# Designing a nanobody against PTS fructose transporter subunit IIB

The target, bacterial PTS fructose transporter subunit IIB, has this sequence: MKIVGVTSCPSGVAHTYMAAEALQNAGEEKGYEVHIETQGAGGADNTLTVEQIADADYVVLTNDTSIRGIQRFKGKKVIELSSTVIIEKSGALMNKLAKM

The starting nanobody, our binder, has this one: QVQLQESGGGLVQAGGSLRLSCAASGGDFRKYNFGWFRQAPGKEREFVAASLPRGGSIYYADSVRGRFTISRDNAKNTVYLEMNSLKPEDTAVYYCAADPIDIPRPDDPDSWLFWGQGTQVTVSS

The two are predicted to dock like this:
């Protein structure tokens, strides 16, 4: 299974990074290929490639604030969750996706 | 993000009735899948009922069919479980579950992302 995501948060210093780490760790534990772009105050890191987006089975986006370049995901299976939920429930999310 | 709060549990005599409520907040209530599960001590969490908004699909475990009714009140953002003809084997903590994503297997707890804290139902013989 291949998962891509974008994390961003307006006010938590660490939430952007913590959500990205939570998704990465939970997906890797399931043996998934995971690529997470972070959109922090200093700009984007790990910008997703067109190939990574095209190959993804699911796209996970934070919904705390707007995501730059959301049009890249038109036609994909998009899951929108708050950064707090992603930090807390990435394991449960990956378990659910395994059974879909 | 959705938050769930169960209420209405308590002690009831066998043959009696209770109505459980699950107040949902923090999302588009009409688009959420809702379910009820229960867990007795030393047992795995067991499916009770589900209401899926697409197609109006409603599912019941065989053990409760005909006795329990799941319903929604969109105006109050509340899901109900009306329990009639209660038996001692219905004794459990009852959990409300919700999910904004497709539910291919409503009877599987792993299909459900959001959970309430639970409410105790005790049916005395």
């Amino acid at each position: 299974m291949k998962i891509v995501g974008v994390t961003s948060c307006p006010s938590g210093v660490a939430h952007t990074y913590m959500a990205a780490e939570a998704l990465q760790n939970a997906g890797e534990e399931k043996g998934y290929e995971v690529h997470i772009e972070t959109q922090g105050a200093g700009g984007a890191d790990n910008t997703l490639t067109v190939e990574q987006i095209a190959d993804a089975d699911y796209v996970v986006l934070t919904n705390d604030t707007s995501i730059r370049g959301i049009q890249r995901f038109k036609g994909k299976k998009v899951i929108e969750l708050s950064s707090t939920v992603i930090i807390e429930k990435s394991g449960a999310l990956m378990n659910k996706l395994a059974k879909m | 993000q959705v938050q769930l709060q169960e209420s209405g549990g308590g002690l009831v005599q066998a043959g009696g009735s209770l109505r459980l409520s699950c107040a949902a907040s923090g999302g588009d209530f009409r688009k959420y899948n809702f379910g009820w599960f229960r867990q007795a001590p030393g047992k795995e969490r067991e499916f009770v009922a589900a209401s899926l908004p697409r197609g109006g699909s409603i599912y019941y475990a065989d053990s409760v069919r005909g006795r329990f009714t799941i319903s929604r009140d969109n105006a109050k953002n509340t899901v109900y479980l009306e329990m009639n003809s209660l038996k001692p084997e219905d004794t459990a903590v009852y959990y409300c579950a919700a999910d904004p994503i497709d539910i291919p297997r409503p009877d599987d707890p792993d299909s459900w992302l959001f959970w309430g804290q639970g409410t105790q139902v005790t049916v005395s013989s």

Residues are numbered sequentially along each chain, not by an antibody scheme. All structures and binding effects here are predictions, and none is an experimental result.

The site on the target includes helical residues V85, K89, A92, L93, K96 and K99, strand residues I79, E80 and L81, and loop residues N63, S82 and M100. It offers hydrophobic side chains mixed with positively charged lysines. The nanobody meets it mainly through the CDR3 loop, with framework residue Q1 resting against the target's V85. Every substitution below is in the binder, in CDR3 unless stated otherwise, and each variant is built on and compared with the best design so far.

1. What happens with I101H and D110G? The prediction is about level, so the starting design stays. The binder's I101 lies against the target's I79, K96 and M100, whereas histidine touches I79 and L81 and hydrogen-bonds to the E80 backbone. Glycine gives up the salt bridge from D110 to the target's K99, although the binder's D108 gains contact with that lysine. Gains and losses may cancel.

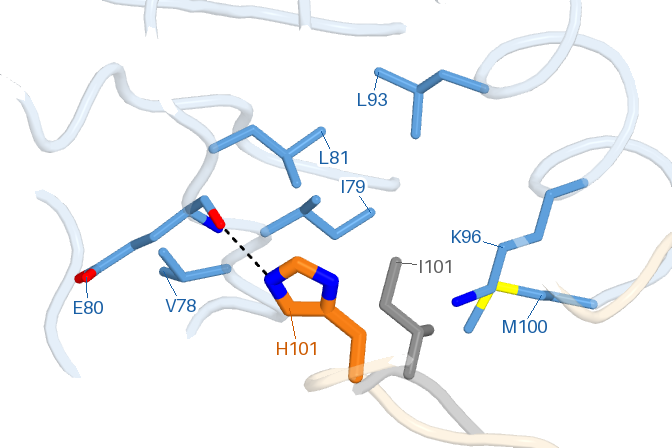
I101H near the target's I79, E80, L81, K96 and M100, with the old side chain gray, the new one orange and target residues blue. The close-ups each come from a single predicted structure, whose polar contacts are dashed; the discussion ignores those that don't recur across predictions.

2. How do D102E and I103V fare? The pair is favored by the calculation and becomes the best design so far. Position 102 keeps its backbone hydrogen bond to the target's K96, and the longer glutamate also reaches M100. Position 103 only grazes K96, before and after. The added reach is a plausible explanation, but the two substitutions arrive together.

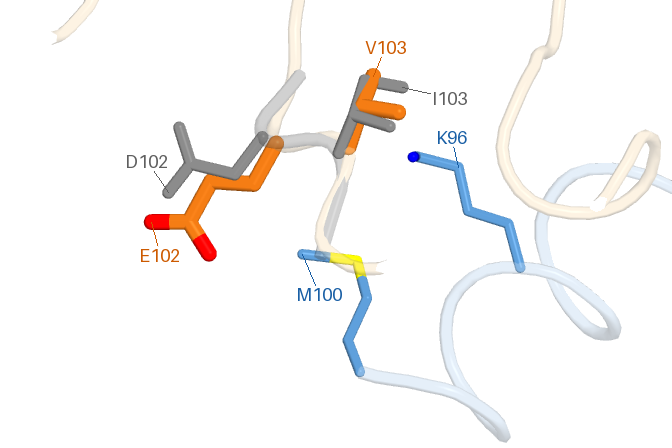
D102E and I103V with the target's K96 and M100.

3. What about P104I with S111N? This variant comes out behind in the prediction and is dropped. Isoleucine touches the target's M100 as proline does, and asparagine keeps serine's backbone hydrogen bond to K96. The binder's Q1 loses contact with the target's S82, but otherwise the contacts do little to explain the result.

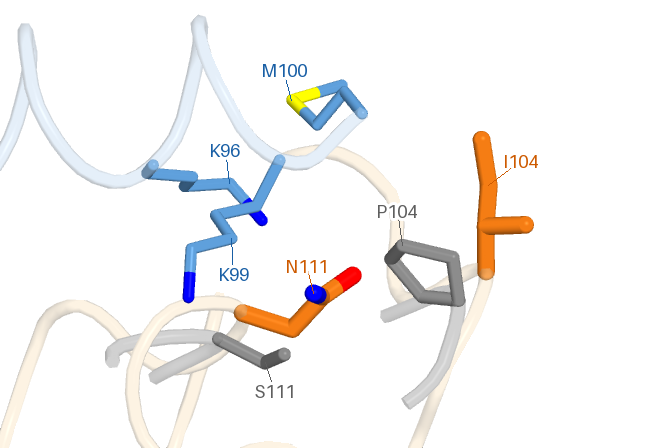
P104I and S111N with the target's K96, K99 and M100.

4. Suppose we combine E102D with F114Y? The change is computed to be unfavorable. Back at aspartate, position 102 keeps its backbone bond but no longer reaches the target's M100. The binder's F114 rests against the target's L81, V85 and K89, and tyrosine retains only V85 and K89. Either the shorter acid or a hydroxyl in these largely nonpolar surroundings could be responsible.

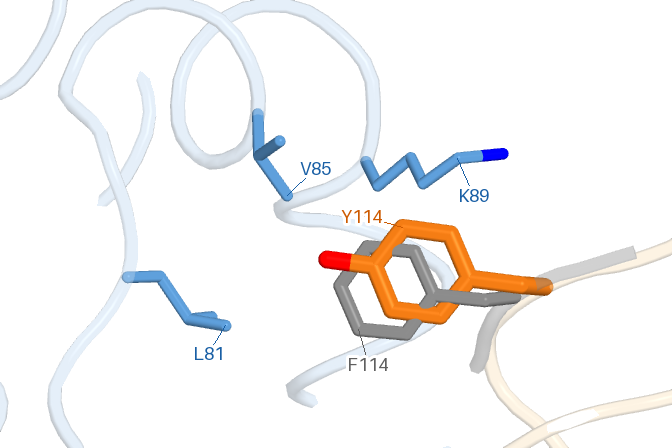
F114Y beside the target's L81, V85 and K89.

5. What follows from L113G and F114A? They are strongly disfavored by the calculation, which cannot place the binder reliably. In the best design so far, L113 nestles among the target's L81, K89, A92 and L93, and F114 extends the cover to V85. Glycine and alanine remove most of that nonpolar bulk, which suggests that the two residues together anchor the loop.

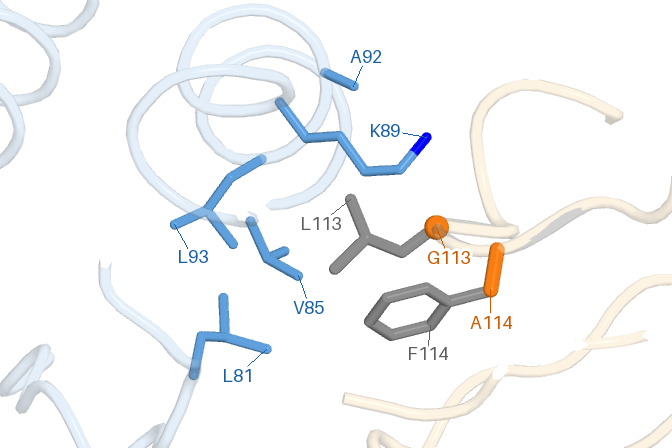
L113G and F114A laid onto the earlier design's pose, with the target's L81, V85, K89, A92 and L93.

6. Where do D110W and F114L take us? The variant comes out behind in the prediction. Tryptophan touches the target's K99 but cannot form aspartate's salt bridge, and the binder's D108 loses its bridge to that lysine too. Leucine only brushes the target's V85, and the neighboring L113 loses contact with the target's K89. Both charge pairing and hydrophobic cover suffer, so either may explain the decline.

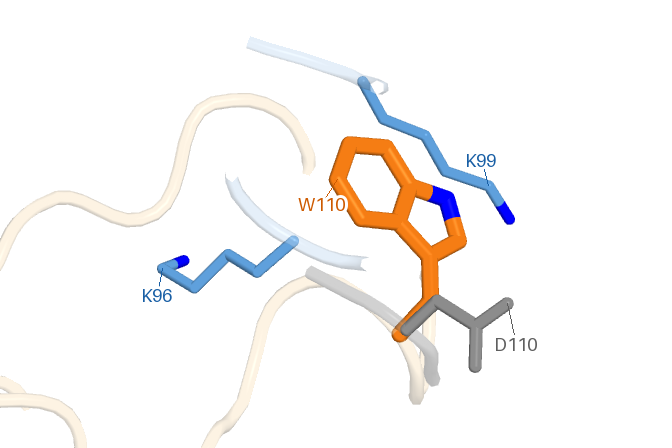
D110W near the target's K96 and K99.

7. How does the design respond to D108E and L113M? The pair is computed to be highly unfavorable, and no dependable binding arrangement emerges. Glutamate keeps the charge that D108 offers the target's K99, and methionine keeps the nonpolar character that L113 offers L81, A92 and L93. Both replacements are longer and more flexible, so shape may matter as well as chemical class.

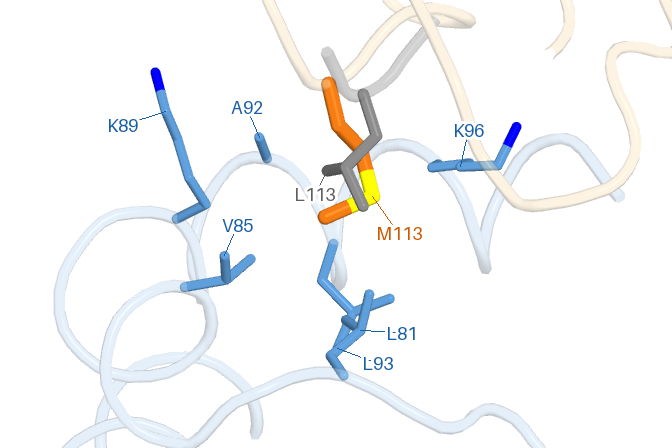
L113M among the target's L81, V85, K89, A92, L93 and K96.

8. And D108L with L113I? This variant falls far behind in the prediction, again with the binder's position uncertain. Leucine at 108 has no charge to pair with the target's K99. Isoleucine at 113 branches closer to the backbone than leucine and may fit less well against the target's L81 and L93. We cannot tell which matters more.

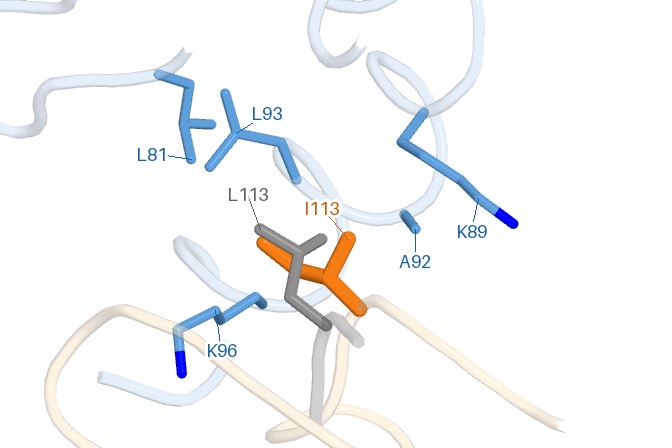
L113I among the target's L81, K89, A92, L93 and K96.

9. What if D110W is paired with F114M? The combination is disfavored by the calculation. Tryptophan again touches the target's K99 without a salt bridge. Methionine reaches the target's V85 but misses L81 and K89, while the binder's L113 loses K89 and its Q1 loses S82. A flexible chain seems to cover less than the phenyl ring, though the shared D110W prevents a clean verdict on position 114.

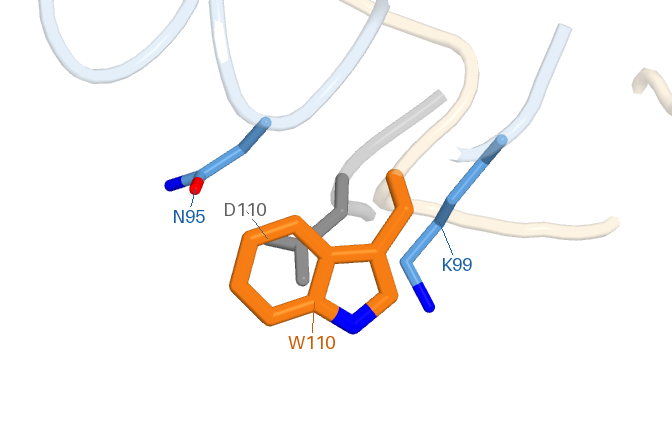
D110W near the target's N95 and K99.

10. What do I101F and E102W bring? The calculation finds little difference, and the best design so far is unchanged. Phenylalanine keeps contact with the target's I79 and trades K96 and M100 for L81. Tryptophan preserves the backbone bond to K96 and spreads over the target's Y58, K77, I79 and M100. The binder's L113 also gains a backbone hydrogen bond to K89, while Q1 loses S82. A broader footprint need not improve predicted binding.

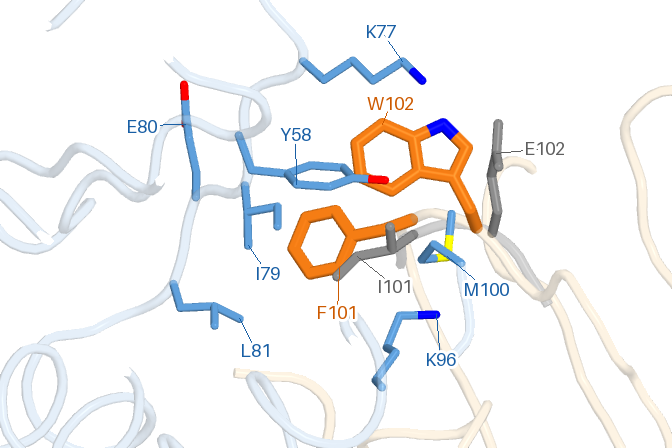
I101F and E102W with the target's Y58, K77, I79, L81, K96 and M100.

11. How about D110W with S111E? They are heavily disfavored by the calculation, which settles on no trustworthy complex. In the best design so far, D110 pairs with the target's K99 and S111 makes a backbone hydrogen bond to K96. The other D110W variants keep a defined pose, so suspicion falls on glutamate. Despite the nearby lysines, it may be too large here, or be repelled by the binder's own acidic residues.

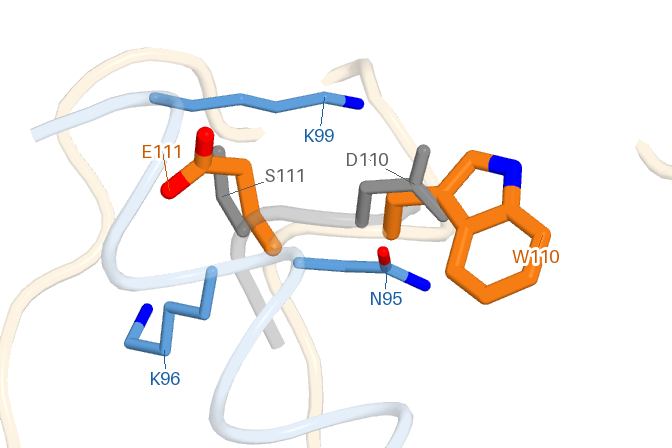
D110W and S111E near the target's N95, K96 and K99.

12. What comes of P53I, in CDR2, together with P104V? The variant comes out ahead in the prediction, and both substitutions join the best design so far. Position 53 has no lasting contact with the target in either form. Valine touches the target's M100 as proline does, and the binder's E102 actually loses its contact there. The contacts do not explain the gain, although replacing prolines might let the loops settle differently.

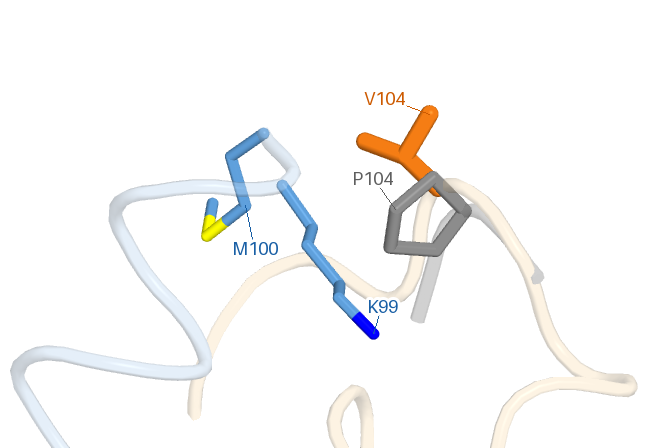
P104V beside the target's K99 and M100.

13. What is the effect of E102M and V104S? It is computed to be unfavorable. Methionine keeps the backbone bond to the target's K96 and adds contact with M100, and the binder's D108 gains contact with K99. Serine, however, only skims K99 and M100, where valine sits firmly against M100. Losing that nonpolar contact, or the negative charge at 102, may outweigh the additions.

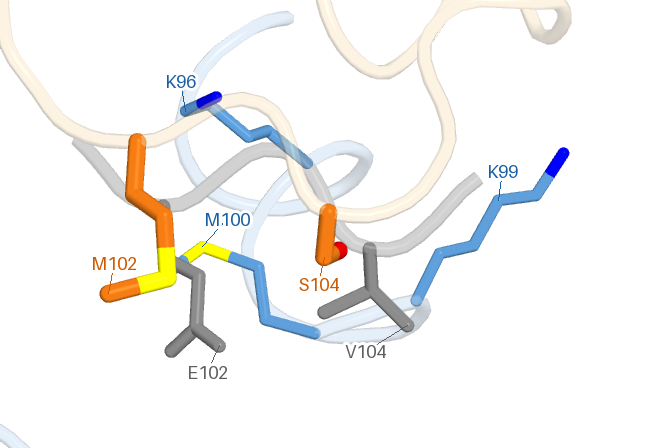
E102M and V104S with the target's K96, K99 and M100.

14. How do S111R and F114L perform? They come out far behind in the prediction, with no convincing placement of the binder. Arginine puts a long, positive side chain where serine sits close to the target's K96, and leucine removes the ring that covers V85 and K89. F114L keeps a pose in variant 6, so crowding or repulsion at 111 is a reasonable suspect, though the backgrounds differ.

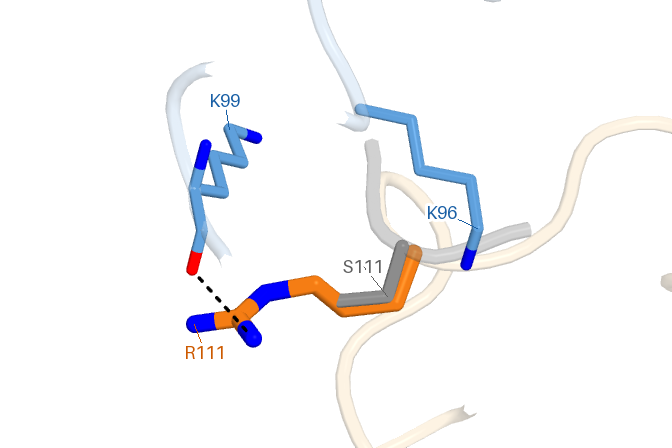
S111R near the target's K96 and K99.

15. What happens when I101E accompanies E102V? The pair is computed to be very unfavorable, and the binding arrangement is left unresolved. Glutamate brings a charge to where isoleucine meets the target's I79, K96 and M100, and burying it there is probably costly. Valine removes the charge at 102 and might also disturb the backbone bond to K96.

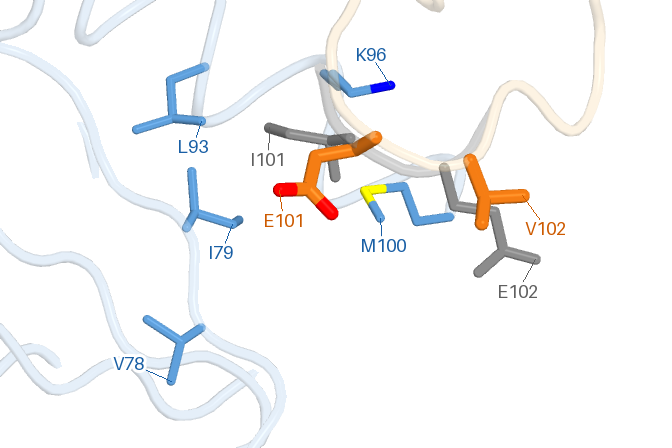
I101E and E102V with the target's I79, L93, K96 and M100.

16. Now what about D108E with L113I? The variant is disfavored by the calculation. Glutamate makes only glancing contact with the target's K99, and the salt bridges from both 108 and 110 disappear. Isoleucine keeps the target's K89 and L93 and picks up K96, but lets go of L81 and A92, while the binder's I101 gains L81. As in variants 7 and 8, the exact shapes at 108 and 113 appear to matter, but their effects cannot be separated.

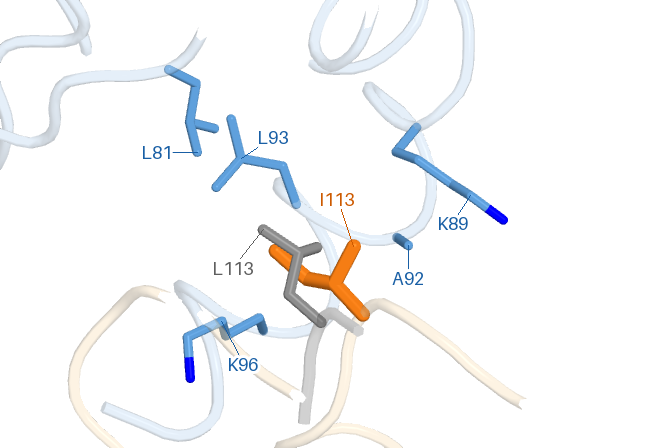
L113I among the target's L81, K89, A92, L93 and K96.

17. What do P100H and W112Y do? They are computed to be favorable and are carried into the best design so far. The binder's P100 has no persistent contact with the target, whereas histidine hydrogen-bonds to the backbone of the target's E80. Proline has no donor to offer that strand. Position 112 makes no regular target contact as either residue, so the new bond is the visible explanation, although W112Y could help by shaping the loop.

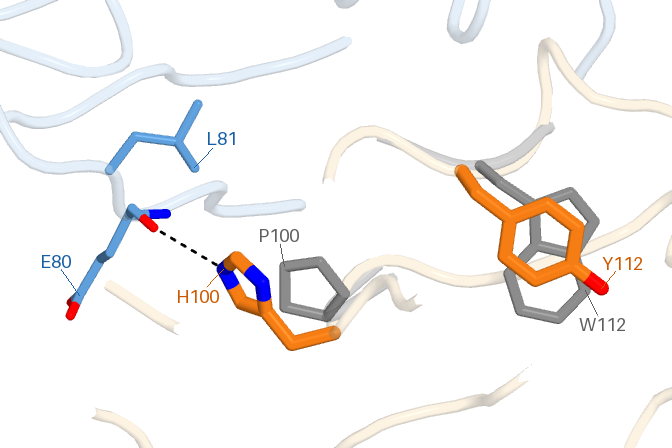
P100H and W112Y with the target's E80 and L81.

18. How do I101W and S111Y turn out? They are strongly disfavored by the calculation. Tryptophan keeps isoleucine's contacts with the target's I79, K96 and M100 and adds L97. Tyrosine retains the backbone bond to K96, lies against K96, K99 and M100, and hydrogen-bonds to the K99 backbone. The binder's D108 gains contact with K99, while its D99 loses close packing with K96. These mostly added contacts do not explain the large decline, though two bulky rings may crowd the loop.

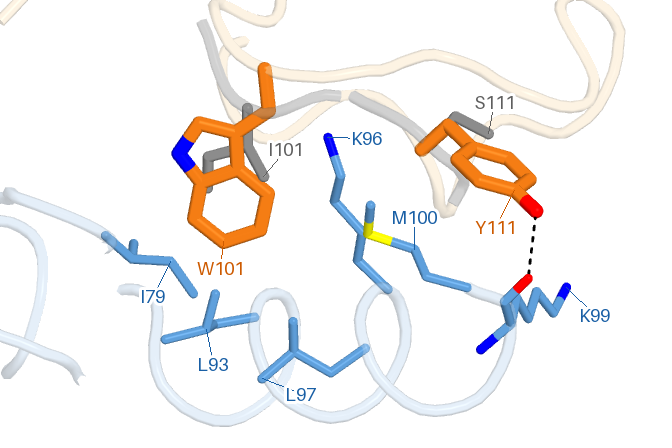
I101W and S111Y with the target's I79, K96, L97, K99 and M100.

The best design overall is variant 17, which carries P53I, P100H, D102E, I103V, P104V and W112Y. It comes out far ahead of the start in the prediction, and its modelled interface is moderately confident.

Its sequence is: QVQLQESGGGLVQAGGSLRLSCAASGGDFRKYNFGWFRQAPGKEREFVAASLIRGGSIYYADSVRGRFTISRDNAKNTVYLEMNSLKPEDTAVYYCAADHIEVVRPDDPDSYLFWGQGTQVTVSS

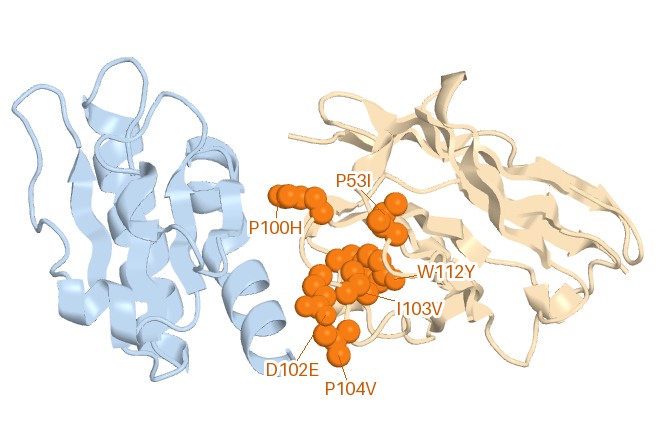
The whole final complex, with the target pale blue, the binder pale orange and the side chains that differ from the start as orange spheres.

So what does this target want from a binder? The predictions favor nonpolar cover for its L81, V85, A92 and L93 and the adjoining K89, supplied by the binder's L113 and F114. Every variant that changes either residue falls behind. They also favor I101 and V104 against the target's I79 and M100 region, although histidine or phenylalanine at 101 is tolerated in the pairs tried.

For the polar contacts, the predictions favor acids facing the lysines: the binder's D99 at the target's K96, and D108 and D110 at K99, though D110G appears in a variant that holds level. The binder's E102 and small S111 make backbone hydrogen bonds to K96, and H100 offers a donor to the backbone of the target's E80.

The calculations argue against shrinking or reshaping 113 and 114, replacing D108, enlarging 111, putting an acid at 101, or adding bulk merely to touch more of the target. Because every substitution is tested with a partner, these are inferences from patterns in the predictions.